# Designing a minibinder against a DUF7689 protein

Target, a DUF7689 domain-containing protein from a Gemmataceae bacterium (possibly a single domain of it): MTDPLKHLEEIFPNLAGVGYTPKSEKSAICNCIAYAAGDETRRWTGYRDLDYHWPEGAQEGLTLDALVSAFAALGYSICDGGNFEADFEKAALYADKGGWWTHAAKQCDDDQWTSKLGSLEDIVHRTPEAVAGPDPAYGEIACYMKRKRSE

Starting binder, 84 residues: MTPKEKAKLLVNKLKDGKGLTEENREELIEILEKLFSKDPEIFYIMMELAKKGYSTRKAVQYLLKNYRKKVDKEVLKELIDFVF

Backbone model:
């Protein structure tokens, strides 16, 4: 029997070893950046003149600094790592060797992570490294960012 | 070559082309067909990127950085949404 998720494991070499599960439904309303930022209503892709959302005051574009500035505009700060802290929500920001952002993953309300993989399936994965790796995977985790949960 | 034939050729050459499901492959071909119908010169740019080993995402990032204002806006957004 063909594994229906084998195509993901071909793109993301760490995926099977780290551990993941597919989400039952893929959301098409938002992309990975928006979802990691807590916005499930629209897409964030770094360019407002293409009618994408990008936080006011944040640097536009594809550089890692632009992605960091977008999360900073939402009150996130760079933090030491992806360990679960109950009072904080966290994102992992990915970039290629050239410094271009590729992805953001959102930490769940436990120590797992969620990723929206463009046109591919949405997944929950045990660690951020699950989707790292050489192109076409997402490169390296460039930093983690966190902000205090709104409660 | 027709725009559709160009789109198929490019998808076969892109680094991630073998990893696409049939559904995603057909979707990408349709988007690229529109792109090459409206902006024929972009095919040659993207083919050179594919020859350098670019994936679809990396090629789209290059277009976004270098050709954002030249490429038809709505087709570019379809490409961006496919990869992000």
């Amino acid at each position: 029997m063909t594994d229906p998720l084998k195509h993901l494991e071909e793109i993301f070499p760490n995926l099977a070893g780290v551990g993941y599960t597919p989400k039952s439904e893929k959301s098409a309303i938002c992309n990975c950046i928006a979802y990691a930022a807590g916005d499930e209503t629209r897409r964030w892709t770094g360019y407002r003149d293409l009618d994408y959302h990008w936080p006011e005051g944040a640097q536009e574009g594809l550089t890692l600094d632009a992605l960091v500035s977008a999360f900073a505009a939402l009150g996130y700060s760079i933090c030491d790592g992806g360990n679960f802290e109950a009072d904080f929500e966290k994102a992992a920001l990915y970039a290629d060797k050239g410094g271009w952002w590729t992805h953001a993953a959102k930490q769940c309300d436990d120590d797992q992570w969620t990723s929206k993989l463009g046109s591919l399936e949405d997944i929950v994965h045990r660690t951020p490294e699950a989707v790292a790796g050489p192109d076409p995977a997402y490169g390296e985790i460039a930093c983690y960012m966190k902000r205090k949960r709104s409660e | 070559m027709t725009p559709k034939e160009k789109a198929k050729l490019l998808v076969n050459k892109l680094k991630d082309g073998k990893g696409l499901t049939e559904e995603n492959r057909e979707e990408l071909i349709e988007i690229l067909e529109k792109l090459f119908s409206k902006d024929p010169e972009i095919f040659y740019i993207m083919m050179e990127l594919a020859k350098k080993g670019y994936s679809t995402r990396k090629a789209v990032q290059y277009l976004l950085k270098n050709y954002r204002k030249k490429v038809d806006k709505e087709v570019l957004k379809e490409l961006i949404d496919f990869v992000f």

The site consists mostly of target loops, including the stretch from R43 to Y52, the W100–W101 pair, S119 and the segment from D135 to Y138. The binder meets it with its fourth and fifth helices and several loops. All structures and binding effects here are computed, not measured in a laboratory.

Each candidate changes the incumbent, the best design so far, and is compared with it.

## Candidate 1

Problem: Binder loop residue S55 hydrogen-bonds to target D135 and touches P136, while binder R68 lies against target Y47 and L50 and forms a salt bridge with D49. What do S55K and R68F do together?

Solution: They are predicted to diminish binding sharply, and the incumbent stays. The model cannot place the binder reliably. Losing serine's hydrogen bonding or arginine's charge could be responsible, but the pair cannot be separated.

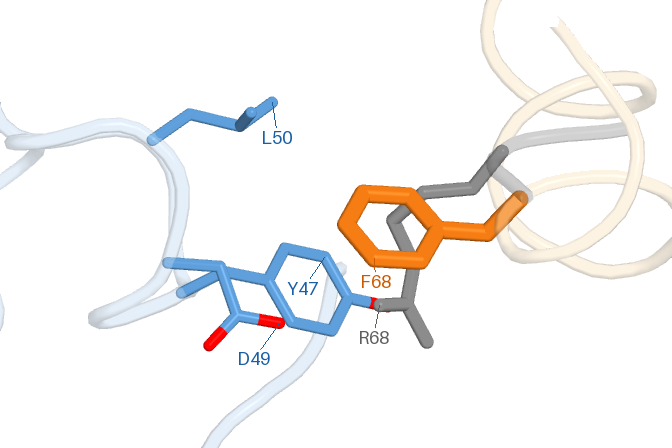
R68F with target Y47, D49 and L50; in all close-ups the old side chain is gray, the new one orange and target residues blue. Only one of the repeated predictions is pictured each time, with dashes for its possible hydrogen bonds; the text follows the consensus of the predictions, so the two can differ.

## Candidate 2

Problem: In binder helix 5, D81 forms a salt bridge with target R43 and a hydrogen bond with Y52. How does D81E fare?

Solution: This candidate is less likely to bind, by the model, and is dropped. Glutamate keeps the salt bridge but loses the Y52 bond, suggesting that the shorter aspartate fits both partners better.

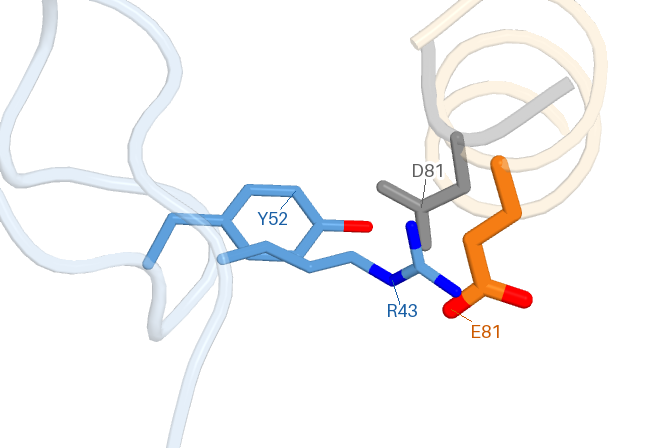
D81E with target R43 and Y52.

## Candidate 3

Problem: Binder loop residue K69 only grazes target D49. What follows from K69V?

Solution: Predicted binding is about the same, so the incumbent stands. Valine makes no lasting contact, and the lysine probably contributed little.

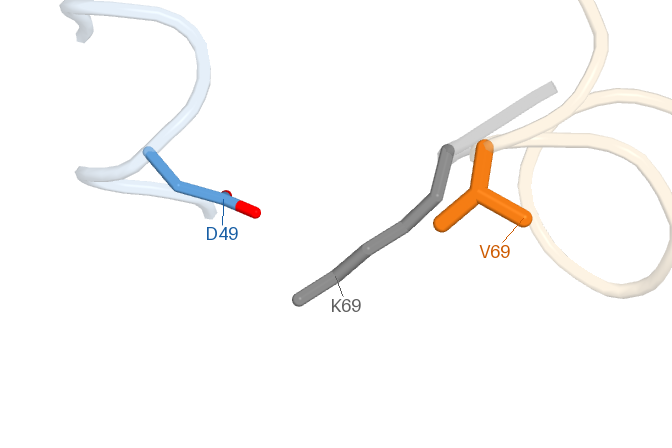
K69V with target D49.

## Candidate 4

Problem: Binder loop residue D16 rests against target P136. What is the effect of D16E?

Solution: The change is predicted to boost binding and joins the incumbent. E16 touches target I11 as well as P136, so its extra methylene plausibly reaches more nonpolar surface.

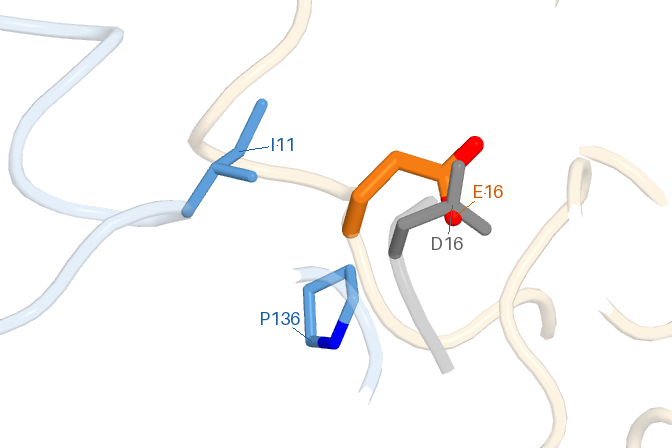
D16E with target I11 and P136.

## Candidate 5

Problem: R57, in binder helix 4, lies against target T102 and Y138, forms a salt bridge with D135 and hydrogen-bonds to the A137 backbone. What happens with R57E?

Solution: By the model, the candidate is far less likely to bind, and it is discarded. E57 holds no stable contact, and the binder shifts, its K15 and E16 leaving target P136. Glutamate lacks arginine's reach and hydrogen-bond donors, and probably repels D135 too.

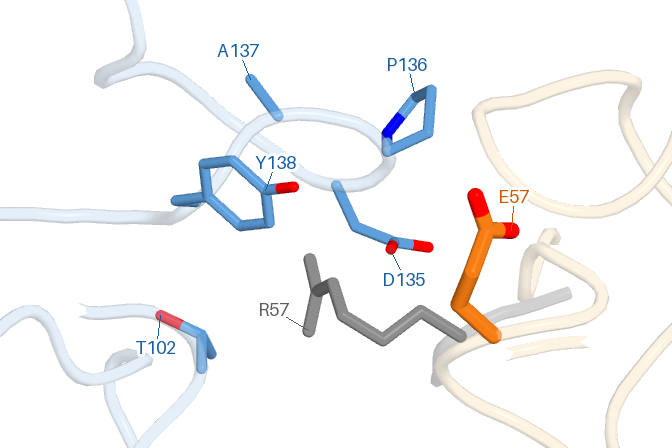
R57E with target T102 and D135 through Y138.

## Candidate 6

Problem: Binder loop residue T21 touches target H7. Does T21P make a difference?

Solution: Predicted binding holds level, and threonine stays. Proline also touches H7, so this contact apparently needs no hydroxyl.

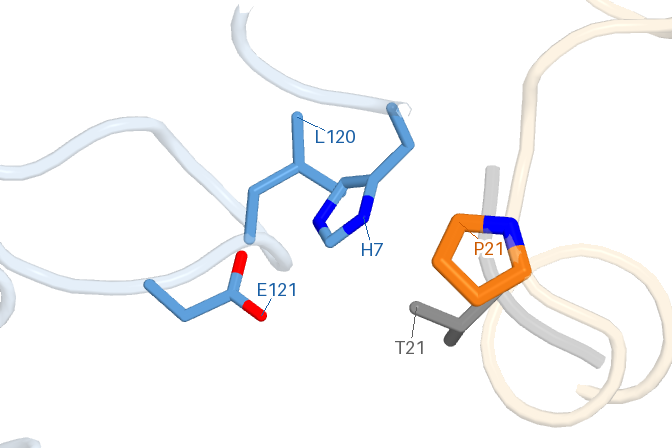
T21P with target H7, L120 and E121.

## Candidate 7

Problem: Binder R68 lies along target Y47 and L50 and pairs with D49. What does R68N do?

Solution: It is predicted to diminish binding and is not kept. Short, neutral asparagine only brushes Y47 and L50 and forms no salt bridge. Both length and positive charge seem useful here, which may partly explain candidate 1.

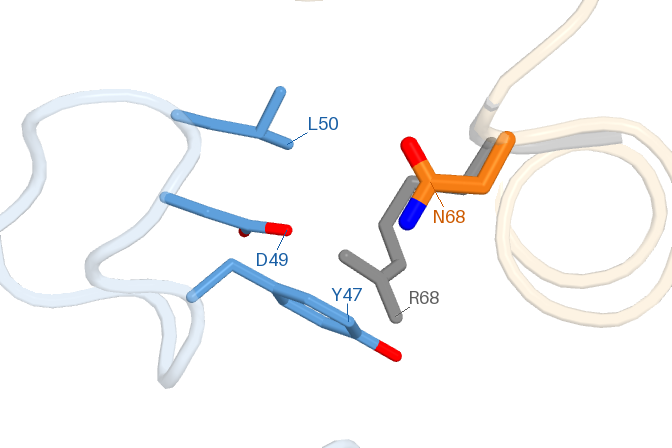
R68N with target Y47, D49 and L50.

## Candidate 8

Problem: Binder R57 engages target T102, D135, A137 and Y138. How does R57H compare?

Solution: A large drop in binding is predicted, so arginine remains. Histidine scarcely reaches target W101 and T102. Since this mostly neutral residue also fares badly, repulsion alone is unlikely to explain R57E; the loss of arginine's own contacts fits both results.

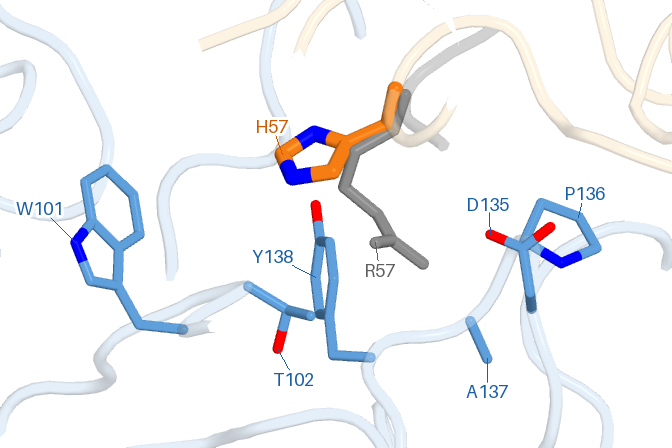
R57H with target W101, T102 and D135 through Y138.

## Candidate 9

Problem: The binder's C-terminal F84 nestles against target T45, W101 and T102, and its backbone hydrogen-bonds to that of C32. What comes of F84W?

Solution: The model finds this candidate more likely to bind, and it becomes the incumbent. W84 keeps the T45, W101 and C32 contacts and adds a hydrogen bond to the T102 backbone. The indole NH, which phenylalanine lacks, probably supplies the advantage.

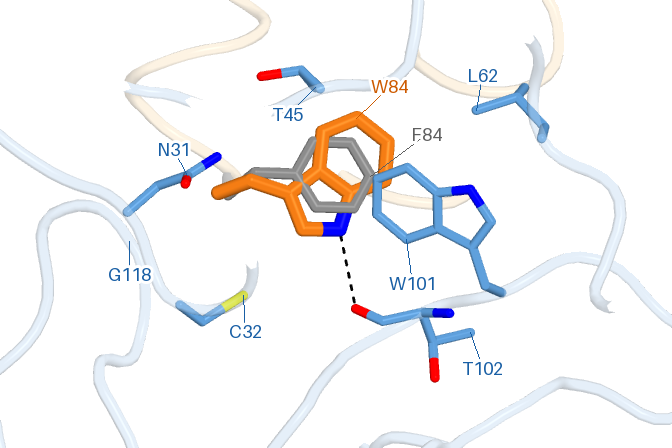
F84W with target residues including C32, T45, W101 and T102.

## Candidate 10

Problem: Binder loop residue K15 touches target D135 and P136 and hydrogen-bonds to the D135 backbone. What about K15R?

Solution: The prediction hardly moves, and lysine stays. Arginine retains the hydrogen bond and the P136 contact, so either long, basic side chain seems adequate.

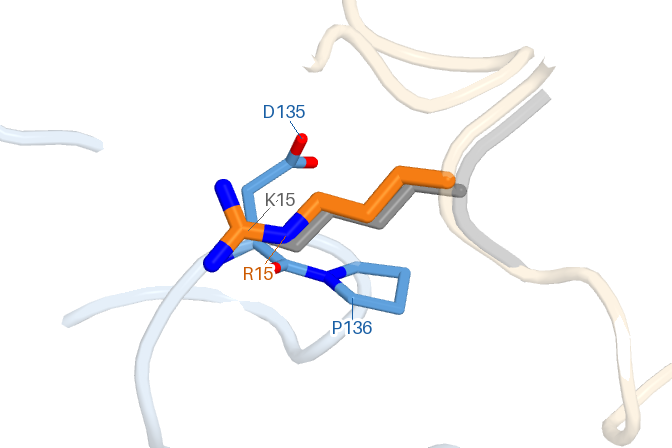
K15R with target D135 and P136.

## Candidate 11

Problem: Binder E16 touches target I11 and P136, while binder S55 hydrogen-bonds to target D135 and meets P136. How do E16T and S55R fare together?

Solution: The pair is predicted to diminish binding, and neither change is kept. R55 gains a salt bridge with D135, but serine's hydrogen bonds disappear, T16 makes no stable contact, and binder K15 loses D135 and P136. These losses appear to outweigh the new bridge, though neither change can be blamed alone.

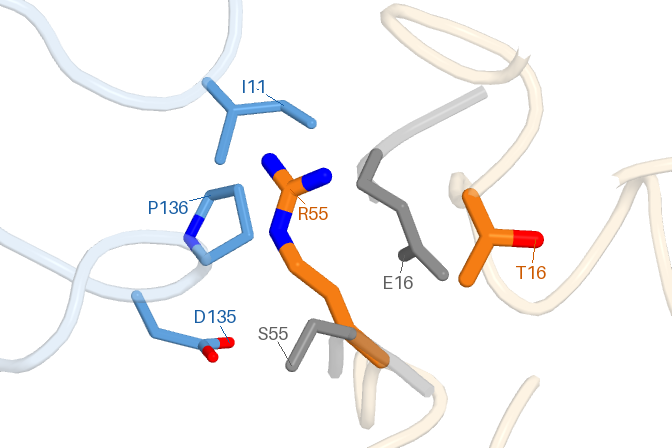
S55R and E16T with target I11, D135 and P136.

## Candidate 12

Problem: Binder loop residue G19 skims target H7, E10, I11 and L120, and K65 in binder helix 4 lies against target W100. What results from G19A with K65R?

Solution: Together they are predicted to boost binding, and both enter the incumbent. A19 settles against E10 and I11, while R65 remains on W100. The added methyl might fill a gap, or arginine's flat guanidinium might suit the indole ring; this candidate cannot tell which.

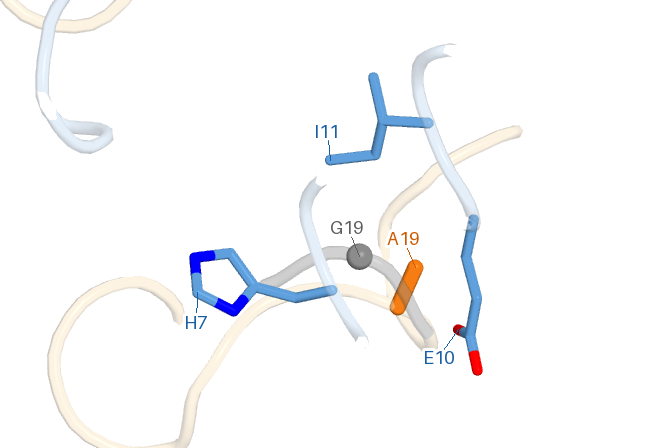
G19A with target H7, E10 and I11.

## Candidate 13

Problem: Binder A19 contacts target E10 and I11. What does the reversal A19G do, with R65 still present?

Solution: Binding is predicted to be essentially unchanged, so alanine stays. Glycine again makes only glancing contacts. This points to K65R as the main source of the previous gain, although both lysine and arginine touch target W100 and the contacts do not explain the difference.

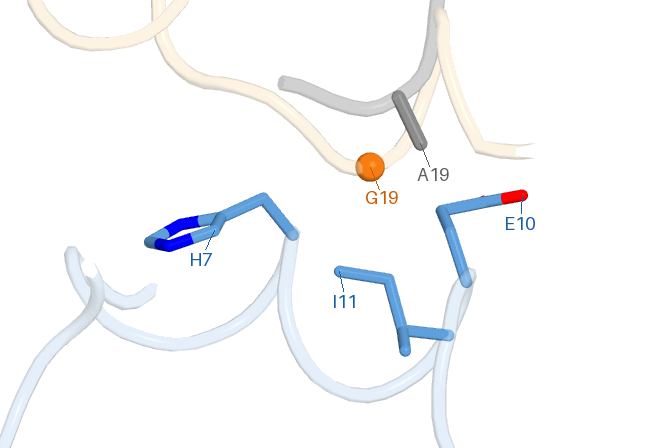
A19G with target H7, E10 and I11.

## Candidate 14

Problem: Q61, in binder helix 4, touches target L62 and hydrogen-bonds to the W101 backbone, while binder D81 engages target R43 and Y52. What is the outcome of Q61P with D81N?

Solution: By the model, binding becomes less likely, and the incumbent holds. P61 loses the hydrogen bond, hardly meets L62 and may strain the helix. N81 hydrogen-bonds to R43 and Y52 but cannot form a salt bridge. Either change could account for the decline.

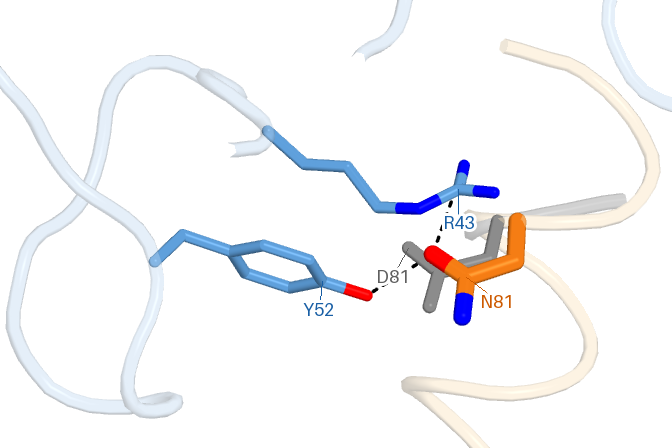
D81N with target R43 and Y52.

## Candidate 15

Problem: N24, in binder helix 2, hydrogen-bonds to the backbone of target S119. How does N24R perform?

Solution: Weaker binding is predicted, so asparagine is retained. Arginine touches S119 without that bond, and binder E27 loses its own bond to S119. Binder E16 also leaves target I11, and A19 leaves target E10. The bulkier residue may unsettle this part of the interface.

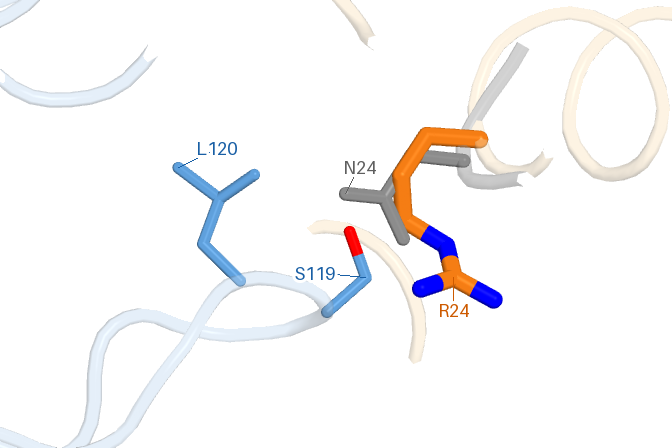
N24R with target S119 and L120.

## Candidate 16

Problem: Binder T21 still touches target H7. What does T21P do in the current incumbent?

Solution: Again the model sees little difference, and the change is not adopted. Proline preserves the H7 contact, supporting the idea that this position tolerates either residue.

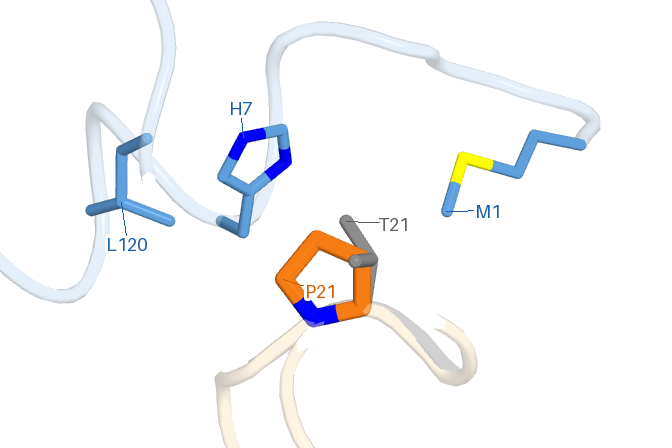
T21P with target M1, H7 and L120.

## Candidate 17

Problem: K58, in binder helix 4, lies against target D135 without a salt bridge. What follows from K58E?

Solution: The change is predicted to diminish binding greatly and is rejected. E58 puts a negative charge beside D135, and binder S55 loses its backbone hydrogen bond to that residue. Repulsion is the likely cause, so charge can matter even where no salt bridge existed.

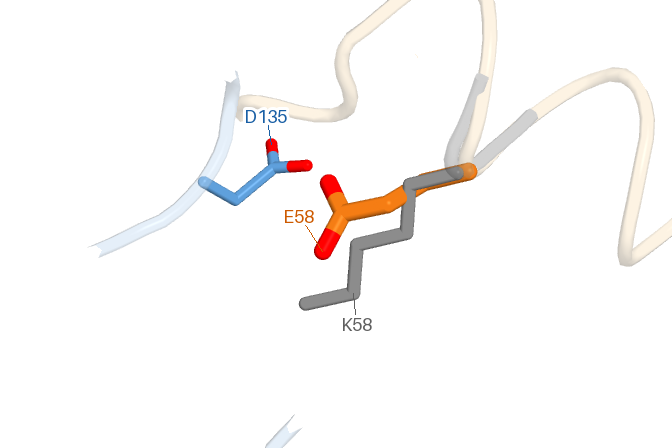
K58E with target D135.

## The final design

The best design is candidate 12, carrying D16E, G19A, K65R and F84W. By the model, it is far more likely to bind than the starting binder, and its interface is predicted with confidence.

Final sequence: MTPKEKAKLLVNKLKEGKALTEENREELIEILEKLFSKDPEIFYIMMELAKKGYSTRKAVQYLLRNYRKKVDKEVLKELIDFVW

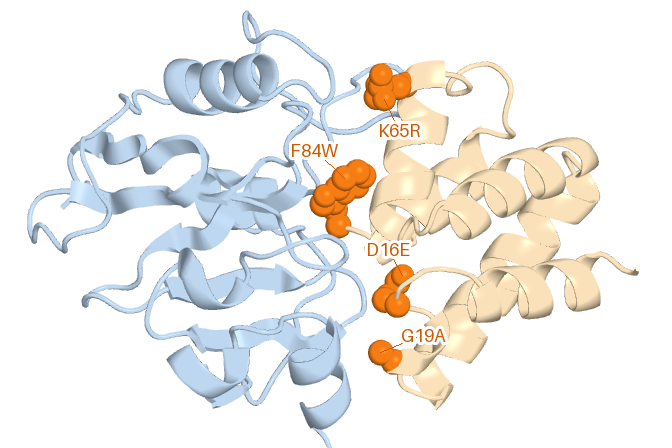
The final complex, with the target pale blue, the binder pale orange and side chains that differ from the start shown as orange spheres.

## What this target wants

The predictions favor a positively charged, hydrogen-bonding surface around target D135. Binder R57 appears central, reaching from T102 to the D135–Y138 loop, with K58 beside it. S55 also bonds to D135, though it was never changed alone.

Along the target's R43–Y52 stretch, they favor a long, basic residue at binder position 68 and aspartate at 81, which meets both R43 and Y52. Binder K73, K77 and I80 also contact this stretch but remain untested.

Elsewhere, the model prefers tryptophan at binder position 84 for its aromatic surface and hydrogen-bond donor, glutamate at 16 to reach target I11 and P136, asparagine at 24 for the target S119 backbone, and probably arginine at 65 against target W100. Binder positions 15, 19, 21 and 69 tolerate the alternatives tried.

The predictions argue against acidic residues at binder positions 57 and 58, shorter side chains at 57 and 68, and longer ones at 24 and 81.